Scientist: A glutamate flanked by valine and isoleucine marks this site, on a strand of an Hsp20/alpha crystallin family protein from Acidobacteriota.

The target sequence is: MARSINRHFQFVGSSKDVRSGQLWYPAADVYQTPDGWVVKVELAGVSAEDVEIEIDGNVLHIAGCRKDRSCSTGVSYQQMEISYSNFEKTLKFPAIIDGAQVEHEFENGLLIIHLHKRS

The starting minibinder is: ESKLEKAAKKLKKQLKKWLEENDEEIYKPGPKHIELKILGRRFIVLFEVPKEVPKKDRGEYRRELFRRLLRFFLRALKRVHRREQQ

Co-folded model of the target and the binder:
């Protein structure tokens, strides 16, 4: 009985609501390379067009939003924990990165940012 | 005219210039980024071109891209402006 299953899950799925507009903070790794830096940011479900990057001195700021693009009629939500809201990440570097050339790619839910020192 | 309005006009000019300078690249498939300097800071917006844009569609595509990027950069400008008023 689908109705019975819903009743068993209602308490799990109805605890704290994730609010639209609350910030979430993705995990990130930074690697130093011979010619600069690589930054990996966990942004599963985020489209490239919804990401912005700000560079100021030795600071890299990454911001954007994750949108829930899946809308299915006829389903009963049992548990909702993924944040579909704005995100931000601030990373400080031990060197000035203002002049770095920036390249990016998305791979398996990771935003990978390459910062190449200008020669 | 306010500081914000002057900055927005300058931003619009920079975006138009960037699109002119990158006219051939913005239609090719792959990840893209655009970088503008707004109130002394580098802002980089990402986008992706999934398939090459046919020549017949490039005018409309360029206008749509301009509007989308302009909206994004204007939000960034407003955020920076608010932070500087703190």

How do they meet?

Colleague: That glutamate is target Glu52. The binder's second strand pairs with the target backbone at Ile53 and Ile55, while its second helix faces target Glu49, Glu52 and Glu54. Every structure here, like every gain, loss or tie, is computed rather than measured.

Scientist: Binder Phe72, in that helix, rests against target Glu52. What does Phe72 to Tyr do?

Colleague: It is predicted to be tolerated, with no clear gain, so the start remains the baseline. Tyrosine trades that packing for a hydrogen bond to the backbone of target Glu49, apparently an even exchange.

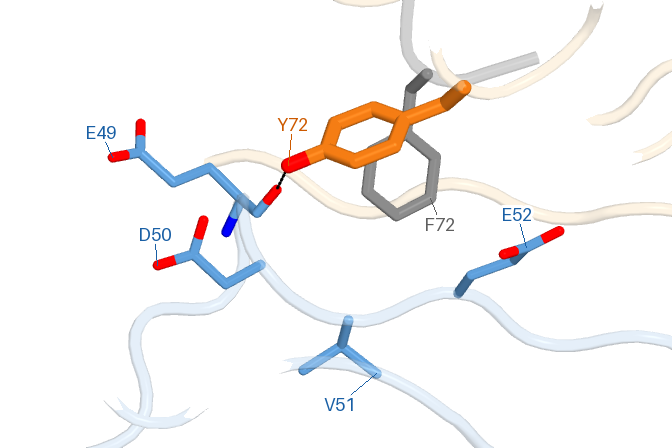
Binder Phe72 to Tyr, with the old side chain gray, the new one orange, and target Glu49, Asp50, Val51 and Glu52 blue. Throughout, dashed lines are the polar contacts of just the one model drawn; the text goes by what most predictions agree on, which may be fewer bonds.

Scientist: Farther along the helix, Arg83 forms a salt bridge with target Glu54. How about Arg83 to Gln?

Colleague: Predicted binding is about the same, and the baseline stays. Glutamine makes no lasting target contact, so the bridge seems dispensable in this particular design.

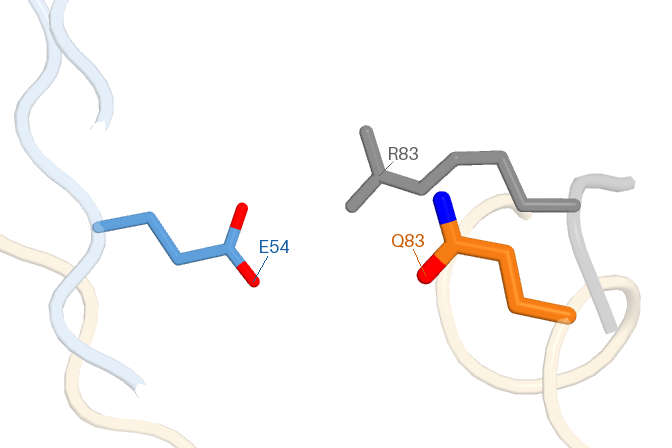
Binder Arg83 to Gln beside target Glu54.

Scientist: On the binder's pairing strand, Ile44 shares backbone hydrogen bonding with target Ile53 and packs against Ile53 and Val102. What about Ile44 to Val?

Colleague: It comes out level and is not kept. The shorter side chain loses Val102, but the Ile53 contacts persist and binder Phe72 picks up target Glu49, which may compensate.

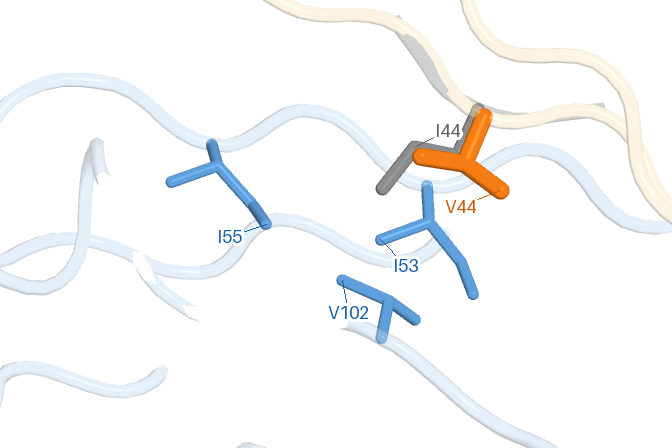
Binder Ile44 to Val near target Ile53, Ile55 and Val102.

Scientist: Back at the ring lying against target Glu52, what follows from Phe72 to Arg?

Colleague: This variant far outperforms the start in silico and becomes the baseline. Arginine forms a salt bridge with Glu52, packs against target Glu49, and hydrogen-bonds to the backbone of Ala48, Glu49 and Val51. Its charged, donor-rich tip probably suits both the acid and the backbone carbonyls. Elsewhere, binder Arg75, Arg79 and Arg83 gain contacts with target Glu52, Ala63 and His61, respectively.

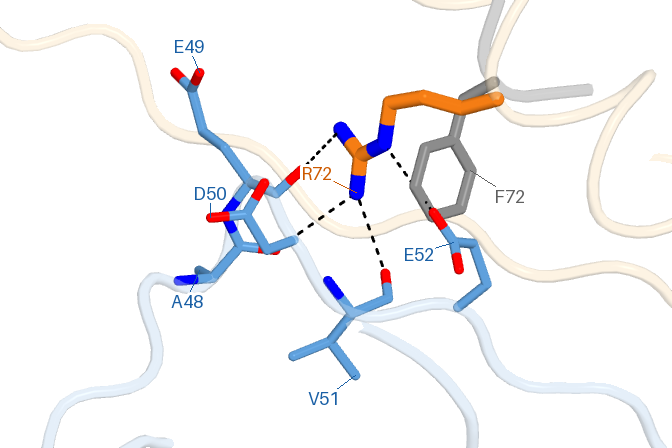
Binder Phe72 to Arg with target Ala48 through Glu52.

Scientist: His33, on the binder's first strand, now only grazes target Val102 and His104. How does His33 to Leu fare?

Colleague: It comes out far behind in the prediction, so histidine stays. No reliable bound arrangement emerges. Losing a polar group may matter, though such faint contacts hardly explain so large a drop.

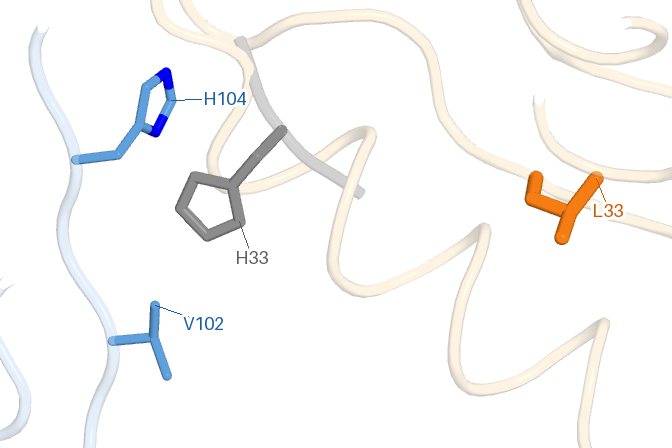
Binder His33 to Leu, overlaid on the baseline pose, near target Val102 and His104.

Scientist: Phe43, on the pairing strand, just brushes target Ile53. And Phe43 to Val?

Colleague: Predicted binding is stronger, and valine joins the baseline. It packs against target Glu54, which swaps a salt bridge with binder Arg41 for one with Arg79. A compact, beta-branched residue favors strand geometry and may leave its neighbors more room.

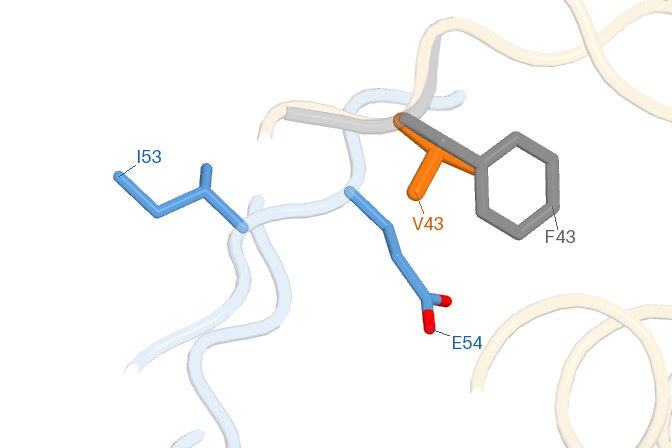
Binder Phe43 to Val beside target Ile53 and Glu54.

Scientist: Binder Arg83 now bridges to target Glu54 and leans on His61. What happens with Arg83 to Ser?

Colleague: The variant is expected to be a much weaker binder and is dropped. Its placement on the target is uncertain. Serine presumably lacks the reach and charge for those contacts.

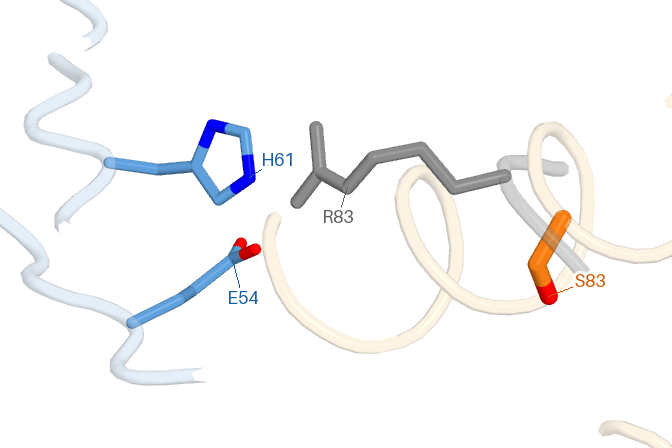
Binder Arg83 to Ser, overlaid on the baseline pose, with target Glu54 and His61.

Scientist: With those same contacts at stake, what does Arg83 to Gln do on this baseline?

Colleague: It underperforms badly in silico, with no dependable pose, and arginine stays. The same substitution is neutral in the starting design, so the rearranged interface seems to rely more on Arg83. Tolerance in one background need not transfer to another.

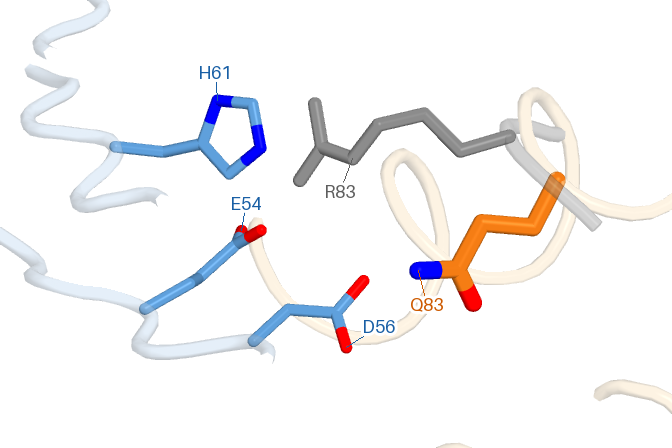
Binder Arg83 to Gln, overlaid on the baseline pose, with target Glu54, Asp56 and His61.

Scientist: Binder Arg72 holds the target backbone around Glu49 and pairs with the charges of Glu49 and Glu52. What about Arg72 to Asp?

Colleague: That is predicted to be severely damaging, so the baseline holds. No convincing complex forms in the model. Aspartate cannot donate those hydrogen bonds and probably repels the glutamates.

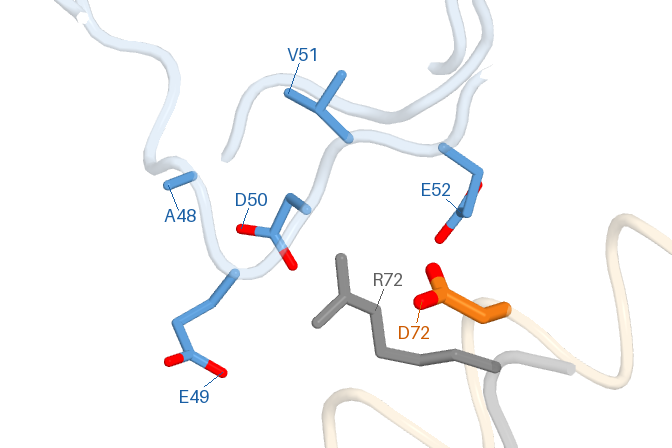
Binder Arg72 to Asp, overlaid on the baseline pose, with target Ala48 through Glu52.

Scientist: Binder Ile44 still pairs with target Ile53 and touches Ile53 and Val102 with its side chain. How does Ile44 to Gly compare?

Colleague: Predicted binding is weaker, and isoleucine remains. Backbone pairing survives, but the packing disappears, as do links from binder Glu48 and Arg72 to target Glu49. Lost hydrophobic contact and a floppier strand likely outweigh gains at target His104 and Glu54.

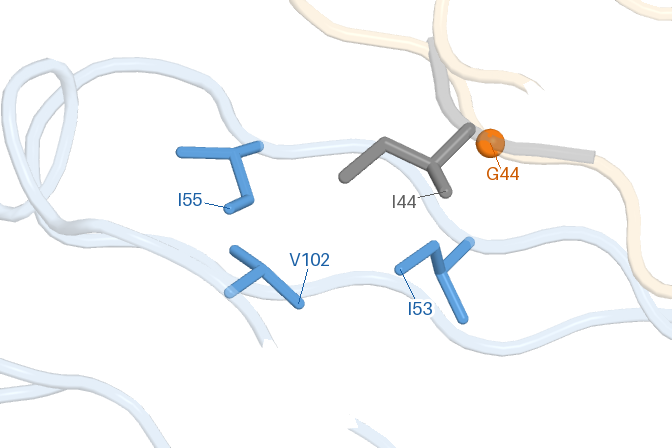
Binder Ile44 to Gly near target Ile53, Ile55 and Val102.

Scientist: On the same strand, Arg42 pairs with and lies against target Ile55, and hydrogen-bonds to the loop backbone at Asp98 and Ala100. What of Arg42 to Tyr?

Colleague: It falls far behind in the prediction and is discarded. The binder cannot be placed reliably, perhaps because a rigid ring cannot reproduce arginine's bonds to that loop.

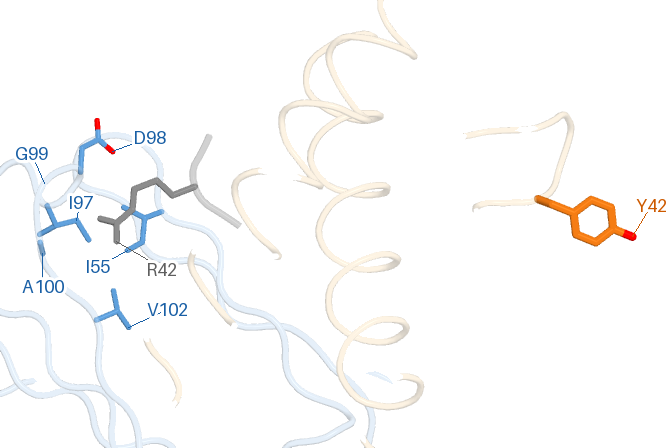
Binder Arg42 to Tyr, overlaid on the baseline pose, with target Ile55, Ile97 through Ala100, and Val102.

Scientist: Returning to the side chain against target Ile53 and Val102, what does Ile44 to Asp do?

Colleague: Predicted binding is far weaker, so it is not adopted. Aspartate keeps the same contacts, but likely pays heavily for placing a charge against hydrophobic residues. Elsewhere, the binder loses contacts at target Ala48 and Glu49 while gaining others at Glu54 and His61.

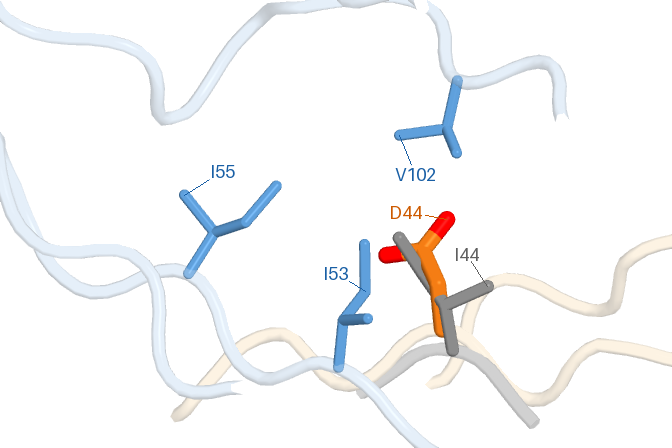
Binder Ile44 to Asp near target Ile53, Ile55 and Val102.

Scientist: Arg41, also on the pairing strand, packs and forms a salt bridge with target Asp56. And Arg41 to Asn?

Colleague: The variant greatly underperforms in silico, leaving the baseline unchanged. Its pose is unresolved, but short, neutral asparagine cannot supply that bridge, which plausibly explains the loss.

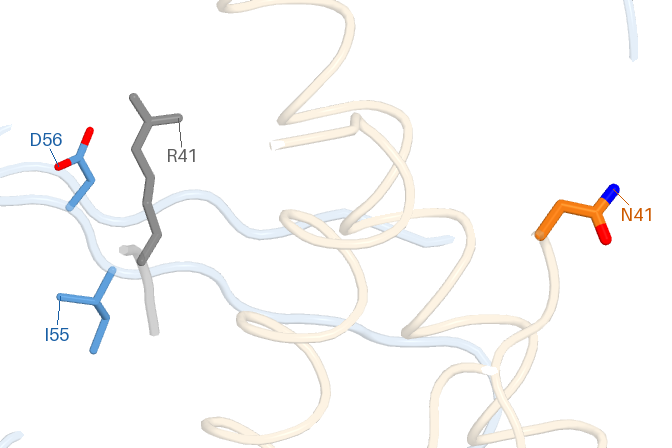
Binder Arg41 to Asn, overlaid on the baseline pose, beside target Ile55 and Asp56.

Scientist: In the binder's second helix, Arg75 bridges to target Glu52. How does Arg75 to Lys turn out?

Colleague: It is predicted to be very damaging and is set aside. Lysine finds no stable partner, and binder Val45, Glu48 and Arg72 lose contacts with target Glu52, Glu49 and Ala48, respectively, although binder Arg41 regains Glu54. Charge alone seems insufficient without arginine's reach and forked tip.

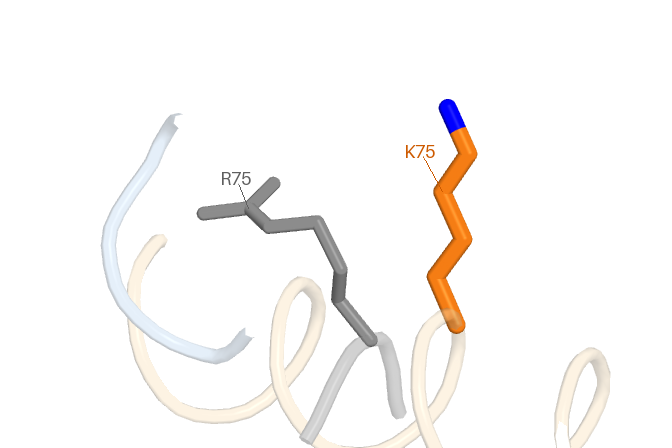
Binder Arg75 to Lys, with the old binder overlaid on the new pose and no target residue near enough to draw.

Scientist: Given binder His33's faint contact with target Val102 and His104, what about His33 to Gln?

Colleague: It comes out ahead in the prediction and is carried forward. Glutamine hydrogen-bonds to the Val102 backbone and to His104, and packs against His104 too. Its flexible amide probably reaches these partners more easily than the ring does.

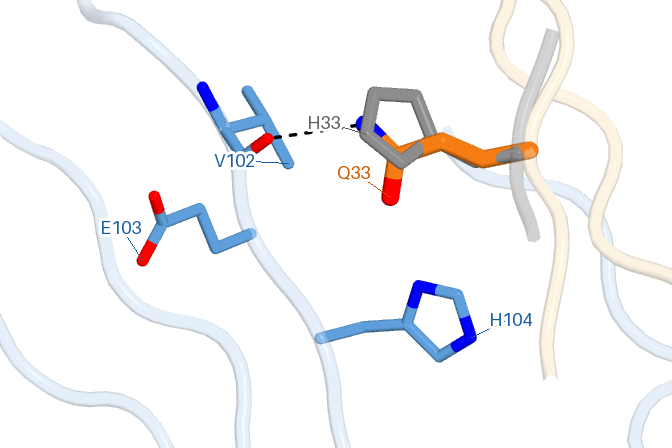
Binder His33 to Gln with target Val102, Glu103 and His104.

Scientist: Val80, in the binder's second helix, scarcely reaches target Glu54. What comes of Val80 to Ile?

Colleague: Predicted binding is essentially unchanged, so valine stays. Isoleucine does pack against Glu54, but extra hydrocarbon beside an acid apparently adds little.

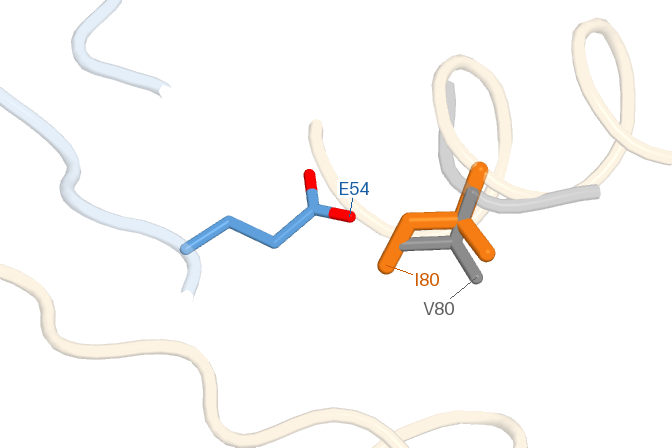
Binder Val80 to Ile beside target Glu54.

Scientist: Binder Gln33 has those hydrogen bonds to target Val102 and His104. How does Gln33 to Val fare?

Colleague: It is expected to bind far more weakly, and glutamine is retained. There is no trustworthy pose. Valine, like leucine, has no side-chain hydrogen bonding, which suggests this position needs polarity.

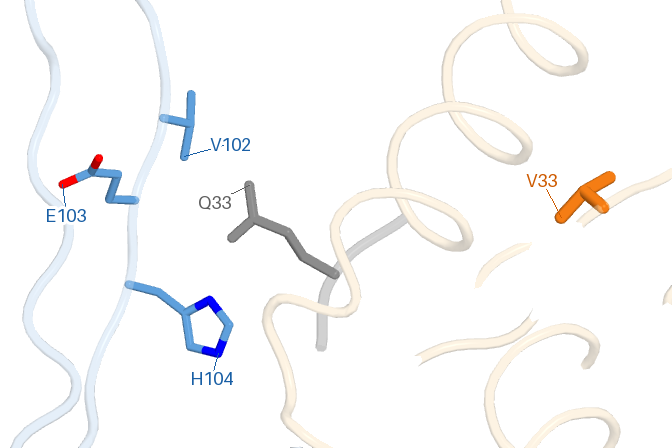
Binder Gln33 to Val, overlaid on the baseline pose, with target Val102, Glu103 and His104.

Scientist: Which design is best overall?

Colleague: The one combining Phe72 to Arg, Phe43 to Val and His33 to Gln. It far outperforms the start in silico, with a confidently modelled interface.

Its sequence is: ESKLEKAAKKLKKQLKKWLEENDEEIYKPGPKQIELKILGRRVIVLFEVPKEVPKKDRGEYRRELFRRLLRRFLRALKRVHRREQQ

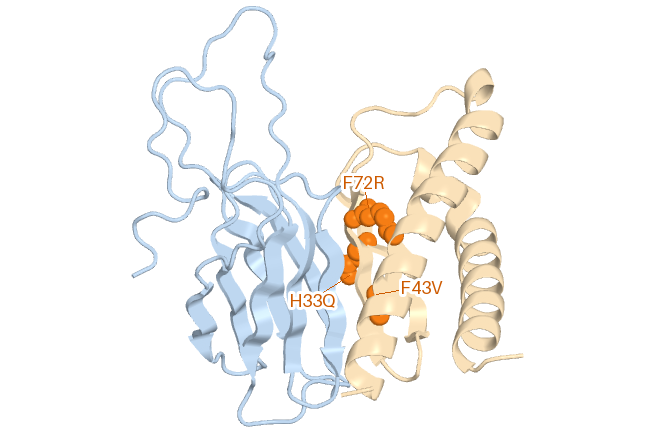
The final complex, with the target pale blue, the binder pale orange, and binder Gln33, Val43 and Arg72 as orange spheres.

Scientist: So what does this target want from a binder?

Colleague: The predictions favor a strand paired along target Val51, Ile53 and Ile55, with hydrophobic side chains at binder position 44 and, judging by contacts alone, 46. They prefer compact valine at 43 and glutamine at 33, facing target His104. Arginines carry much of the rest: binder 41 to target Asp56, 42 to the loop backbone at Asp98 and Ala100, 72 and 75 to Glu52, and 83 to Glu54, with 72 also gripping the backbone near Glu49. They argue against glycine or an acid at binder 44, aliphatic residues at 33, an acid at 72, and replacing those arginines, even with lysine at 75.